# A minibinder against bacterial ammonia monooxygenase

The starting design is a 64-residue minibinder that lays its first strand alongside a strand of its target, bacterial ammonia monooxygenase.

Target sequence, possibly one domain of the protein: MTKIKLVSGTRGIYSFFCPGCGKYHTINTKDEGYKQPIWGFNGDVDKPTFTPSLAVLSVTNIANEYREMRCHSFIRDGKIQYLSDCDHALAGQTIDMIDE

Starting binder: GEEEEDIEITMGDGYKLDPLVVKAYVRYINDKKFRKRLRAKFGKDWALEVQKLSDEELEKLLKQ

Predicted complex (target, then binder):
């Protein structure tokens, strides 16, 4: 079952649902002129592996109250291995990625 | 409801986001007029569109 989807209008930016954060994250895998890093990708949308780790810092501003959330993981063989420094309940756990 | 603005900064071990893009993202979360300009110009995909701008275009954007 497919675990990631290509972002419309790109040839190499993929999105996936992160149960720890409760939202989608994106990962860039090709040099298409976007000013972000390029992850290694095994090309398998059913069992994706991205290298190296993925760290997402989310910053939310609600009425001038700023909240930061760290999500740090390895995505390997269609699984998300959350590292212990995540700011969410799945820190330190490995789960299967959600089917798309 | 409450008004909410967020950004996501994606990094990997040993990777960092382009400094001008970071400046634009930080200003987006801190400057309501700048947010409105970016959303009007680029729509919902403003974050990816900002990443496609040249350094010259980013510098001009940040001067406004």
């Amino acid at each position: 079952m497919t675990k990631i989807k290509l972002v419309s209008g790109t040839r190499g930016i993929y999105s996936f649902f992160c149960p720890g954060c409760g939202k989608y994250h994106t990962i860039n895998t090709k040099d298409e002129g976007y000013k972000q890093p390029i992850w290694g990708f095994n090309g398998d949308v059913d069992k994706p592996t991205f290298t190296p780790s993925l760290a997402v810092l989310s910053v939310t501003n609600i009425a001038n109250e700023y909240r930061e959330m760290r999500c740090h993981s390895f995505i390997r063989d269609g699984k998300i291995q959350y590292l212990s420094d995540c700011d969410h309940a799945l820190a330190g756990q490995t789960i299967d990625m959600i089917d798309e | 409801g409450e008004e909410e603005e967020d950004i996501e900064i994606t990094m990997g071990d040993g990777y960092k986001l382009d400094p001008l893009v970071v400046k634009a993202y930080v200003r987006y979360i801190n400057d309501k007029k700048f947010r409105k300009r970016l959303r009007a110009k680029f729509g919902k995909d403003w974050a990816l569109e900002v990443q496609k701008l040249s350094d010259e275009e980013l510098e001009k954007l940040l001067k406004q």

Nothing here rests on measurement: all structures and outcomes are computed.

Binder E5, I7, I9 and M11 make backbone hydrogen bonds with target N61, V59, L57 and A55, respectively. Beyond the strand, binder D13 hydrogen-bonds to target S53, and binder I29 rests against target V59, N61 and Y66. Binder Q51 and nearby residues gather around the target's Y34–Q36 loop.

Each trial starts from the baseline, the best design so far, and only changes predicted to improve on it are carried forward.

## Trial 1: E2Y and E4T

E2Y with E4T seems not to matter for predicted binding. The tyrosine reaches target I62 and A63, where glutamate had no steady contact, but the shorter threonine largely gives up packing against target T60 and I62. The effects may cancel.

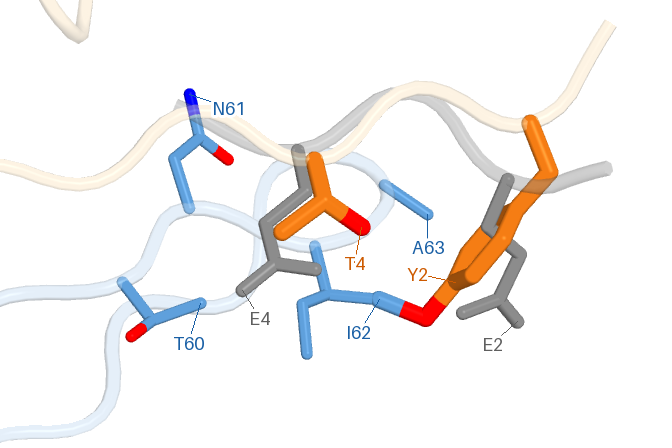
E2Y and E4T near target T60, I62 and A63, with old side chains gray, new ones orange and target residues blue. Only one of the repeated predictions is pictured each time, with dashes for its possible hydrogen bonds; the text counts only contacts that most of the models share.

## Trial 2: T10G, D13H and D55Y

Built from the baseline, the T10G, D13H, D55Y variant is predicted to be the weaker binder. The original residues respectively pack against target W39, hydrogen-bond to target S53 and form a salt bridge with target K35. The variant cannot be placed reliably, so losing these interactions is only a possible cause.

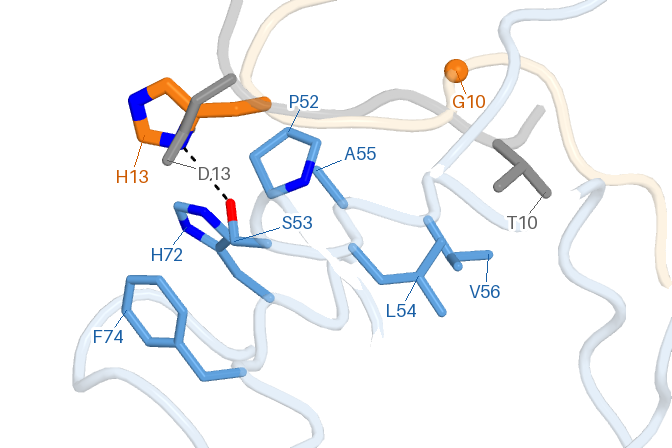
T10G and D13H beside target S53, V56 and H72.

## Trial 3: T10Y and L53W

T10Y with L53W leaves predicted affinity about level. Binder position 10 exchanges packing against target W39 for target H25, T26 and V56. Binder position 53 keeps its hydrogen bond to target K35, which uses the backbone and needs no particular side chain.

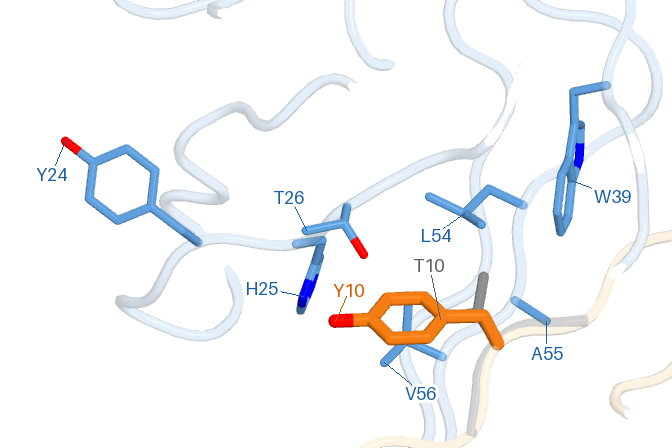
T10Y among target H25, T26, W39 and V56.

## Trial 4: M11F and Y15W

M11F with Y15W seems to hurt predicted binding. In the baseline, binder M11 pairs with target A55, while binder Y15 lies against target P37 and P52 and hydrogen-bonds to the backbone of target I38. Bulkier rings may fit poorly here, but the variant's placement is too uncertain to tell.

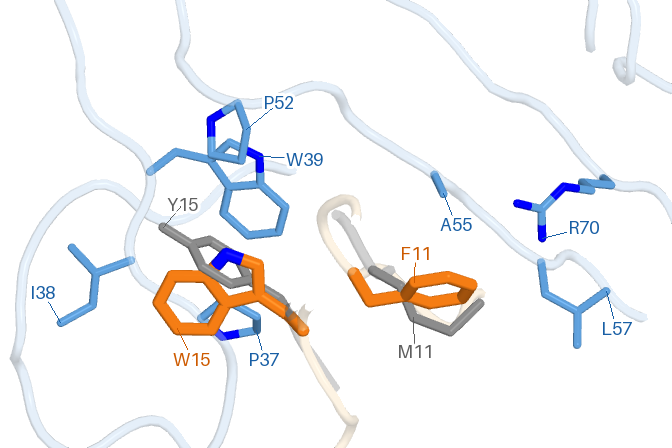
M11F and Y15W near target P37, W39, P52 and A55.

## Trial 5: D6E, G12A and D13E

The D6E, G12A, D13E variant is expected to bind more weakly than the baseline. Binder D6 originally forms a salt bridge with target K23, and binder D13 bonds to target S53. No dependable arrangement emerges for the variant. Since charge is preserved, side-chain length or the loss of glycine's flexibility may matter.

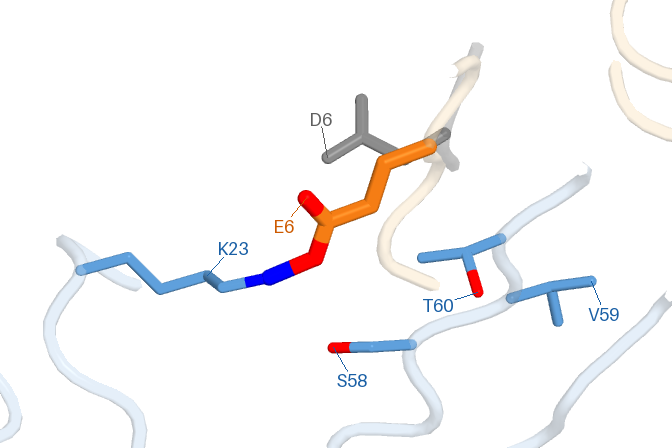
D6E beside target K23, S58 and T60.

## Trial 6: E5V, M11R and N30A

E5V, M11R and N30A bring a predicted affinity gain and become part of the baseline. Binder positions 5 and 11 keep their backbone bonds to target N61 and A55. The alanine gives up a hydrogen bond and packing with target Y66, and binder Y15 loses its bond to target I38. These contacts do not explain the gain, and no single change can be credited.

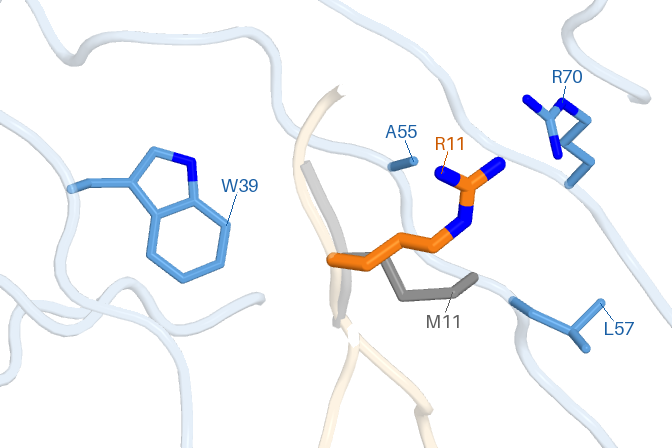
M11R near target W39, A55, L57 and R70.

## Trial 7: D6L and I29F

D6L with I29F appears to weaken modelled binding. Leucine cannot keep the salt bridge to target K23, while phenylalanine packs against the same target residues as isoleucine. The strand pairing also slips: binder V5 and I7 lose backbone bonds, and binder E8 and T10 gain them with target L57 and A55. The lost charge pair or the larger ring could be responsible.

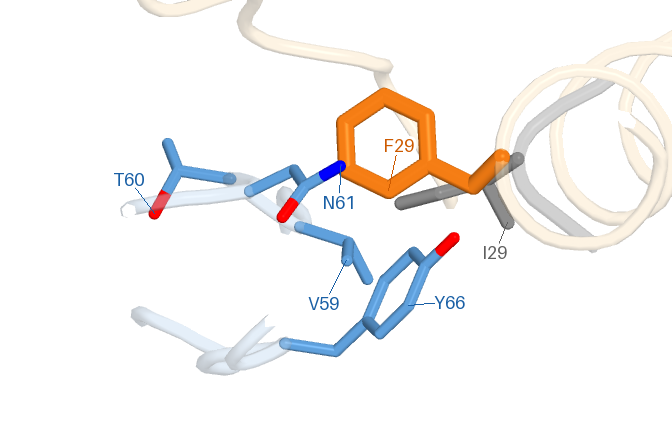
I29F against target V59, T60, N61 and Y66.

## Trial 8: E3D, D13A and S54F

With E3D, D13A and S54F, the design is predicted to be a far weaker binder. Binder E3 and S54 only graze the target, whereas binder D13 hydrogen-bonds to target S53 and H72 in this baseline. Removing its carboxylate is a plausible cause, though that change is not isolated and the variant has no trustworthy placement.

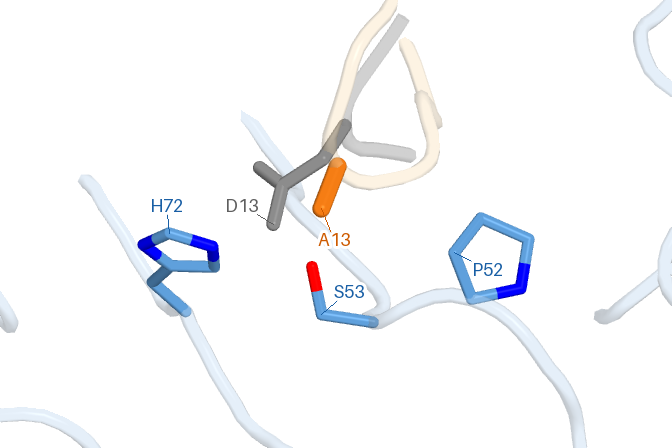
D13A beside target P52, S53 and H72.

## Trial 9: K16L and Q51H

K16L with Q51H gives a large predicted affinity loss. Binder K16 merely brushes target P37, but binder Q51 packs along target Y34, K35 and Q36, hydrogen-bonding to the latter two. A rigid histidine ring may not reproduce glutamine's fit, although how this variant sits is unresolved.

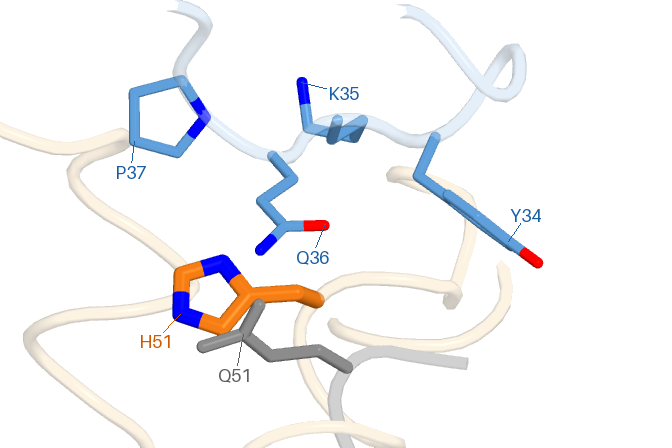
Q51H beside target Y34, K35 and Q36.

## Trial 10: D6M and Q51I

D6M with Q51I seems to hurt predicted binding badly. Nonpolar side chains can supply neither the salt bridge to target K23 nor a hydrogen bond to target Q36. Either loss could contribute, but the modelled complex is too uncertain to reveal new contacts.

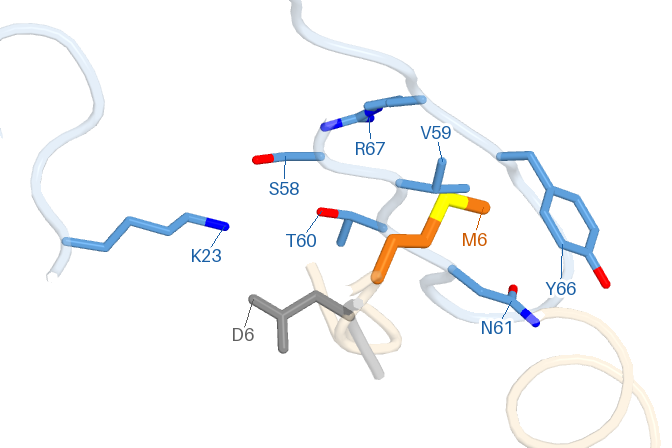
D6M near target K23, S58 and T60, with the variant laid onto the earlier design's pose.

## Trial 11: E8N, V21Q and L48M

The E8N, V21Q, L48M variant is expected to bind far more weakly than the baseline. Binder E8 originally hydrogen-bonds to target H25, while binder V21 and L48 pack against target K35 and Y34. Polar glutamine may suit the lysine's hydrocarbon stem less well than valine, but without a reliable placement the cause stays open.

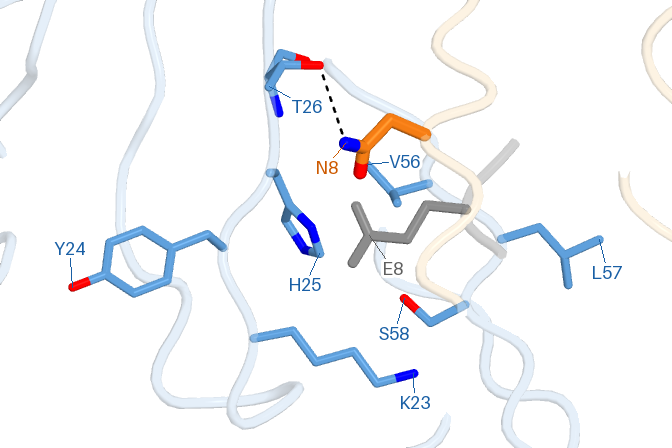
E8N near target H25, T26 and V56.

## Trial 12: E3W, I7Q and G12F

E3W, I7Q and G12F produce a predicted affinity loss. The rings add packing where there was little: tryptophan against target N61, and phenylalanine against target P37, W39 and P52. However, binder position 7 loses its packing and backbone bond with target V59, which may outweigh those additions.

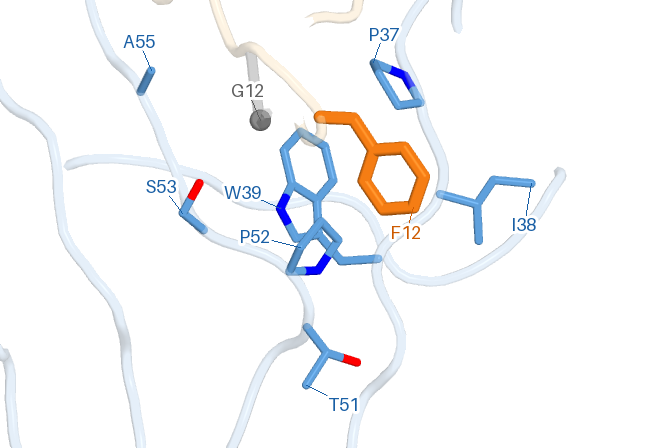
G12F beside target P37, W39 and P52.

## Trial 13: E8Q and I9R

E8Q with I9R seems to help predicted binding greatly, and both changes enter the baseline. Binder position 8 gives up its bond to target H25 and pairs with the backbone of target L57, as binder I9 did before. The arginine hydrogen-bonds to target T26, including its backbone, and packs against target Q36 and W39. Its long stem and hydrogen-donating tip plausibly suit this partly aromatic, partly polar surface, though neither change is tested alone.

The binder also shifts. Its E3 replaces its V5 opposite target N61, and its E4 gains a salt bridge with target K23. In the new arrangement, binder R11 lies against target P37, W39 and P52.

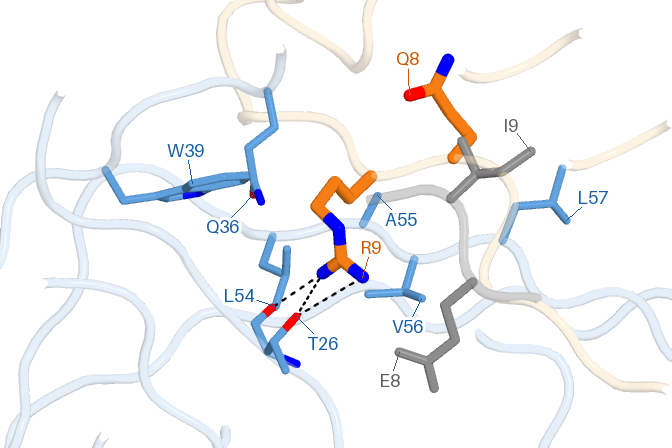
E8Q and I9R near target T26, Q36, W39 and L57, with the old binder laid onto the new pose.

## Trial 14: D6T, I29L and Q51D

Built from the new baseline, the D6T, I29L, Q51D variant is predicted to be much the weaker binder. Threonine bonds to target T60 in place of aspartate's contacts with target K23, V56 and S58. Leucine loses packing against target N61, and binder D51 keeps its position's hydrogen bonds but loses the packing. The strand returns to its earlier pairing, so the damage may be spread across the interface.

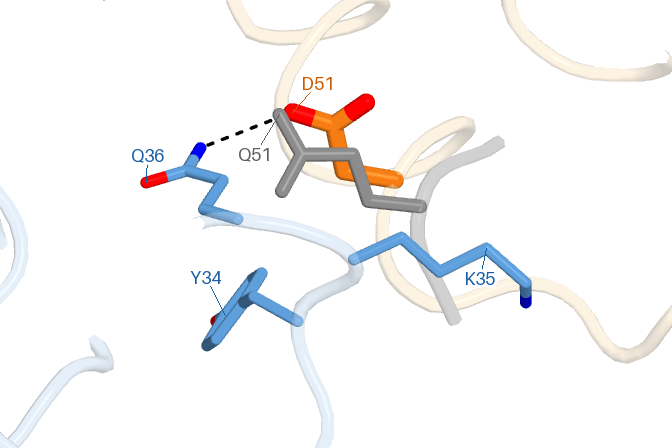
Q51D beside target Y34, K35 and Q36.

## Trial 15: E2R and E3A

E2R with E3A gives roughly equal predicted affinity, so the baseline stands. Binder position 2 still packs against target I62, and binder position 3 still pairs with the backbone of target N61. Neither contact appears to need a negative charge.

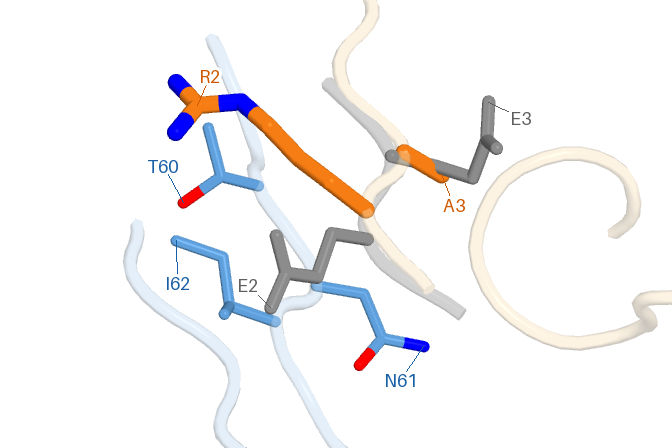
E2R and E3A alongside target T60, N61 and I62.

## Trial 16: T10I, I29L and L53M

T10I, I29L and L53M together seem to hurt modelled binding. All three positions keep their backbone bonds, and binder I10 adds packing against target A55. However, binder L29 no longer packs against target N61 and Y66, nor binder Q51 against target K35. Isoleucine's shape may fit position 29 better, though the changes are not separated.

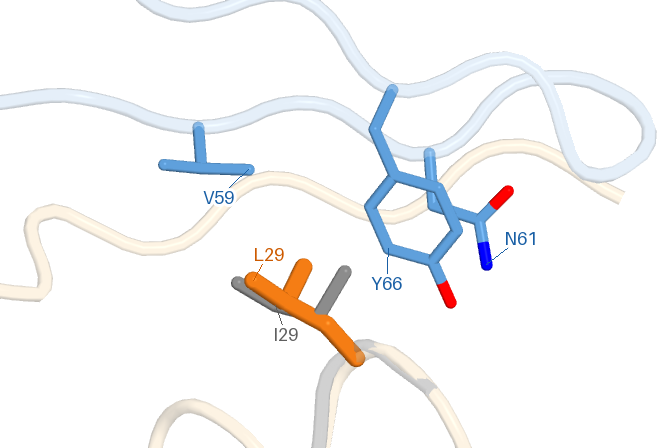
I29L beside target V59, N61 and Y66.

## Trial 17: Y15W and Q51D

The Y15W, Q51D variant is expected to bind far more weakly than the baseline. Tryptophan keeps contact with target P37 and adds target Q36. Aspartate retains the hydrogen bonds but stops packing against target K35. Elsewhere, binder R9 loses its packing with target W39, and binder D18 its backbone bond to target K35. The larger ring, the shorter acid or both may disturb the fit around this loop.

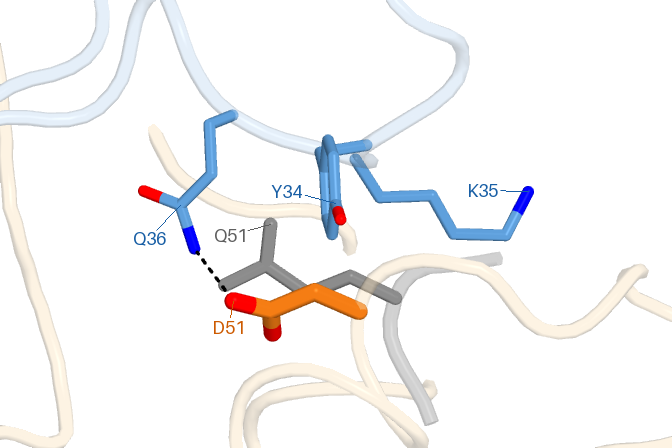
Q51D against target Y34, K35 and Q36.

## The resulting design

The best design comes from trial 13 and carries E5V, E8Q, I9R, M11R and N30A. It is predicted to bind far better than the start, with a confidently modelled interface.

Final binder: GEEEVDIQRTRGDGYKLDPLVVKAYVRYIADKKFRKRLRAKFGKDWALEVQKLSDEELEKLLKQ

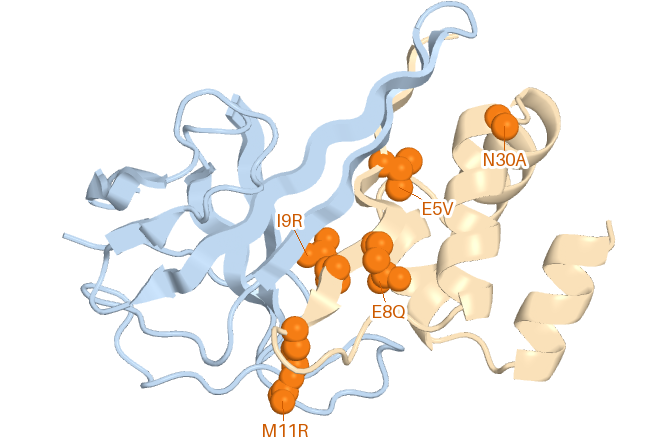
The whole final complex, with the target pale blue, the binder pale orange and side chains that differ from the start as orange spheres.

## What this target wants from a binder

The predictions favor a strand that pairs with target A55 through N61, using the backbone of binder positions 3, 5, 7, 8 and 10. Along it, they favor acids at positions 4 and 6 facing target K23, and a hydrophobic side chain at position 7 against target L57 and V59. Arginine at binder position 9, introduced with glutamine at 8, reaches target T26, Q36 and W39. Arginine at binder position 11 covers target P37, W39 and P52 and bonds to the backbone of target I38.

Away from the strand, the favored binder keeps isoleucine at 29 against target V59, N61 and Y66. Its glutamine at 51 both packs and hydrogen-bonds along target Y34–Q36, supported by the binder's hydrophobic L17, V21, L48 and L58.

The predictions discourage replacing binder D6, G12, D13, I29 or Q51, or putting tryptophan at 15. Every such variant fares worse, although always in company with other changes. Added aromatic bulk brings no predicted gain in any combination tried, even where it makes new contacts.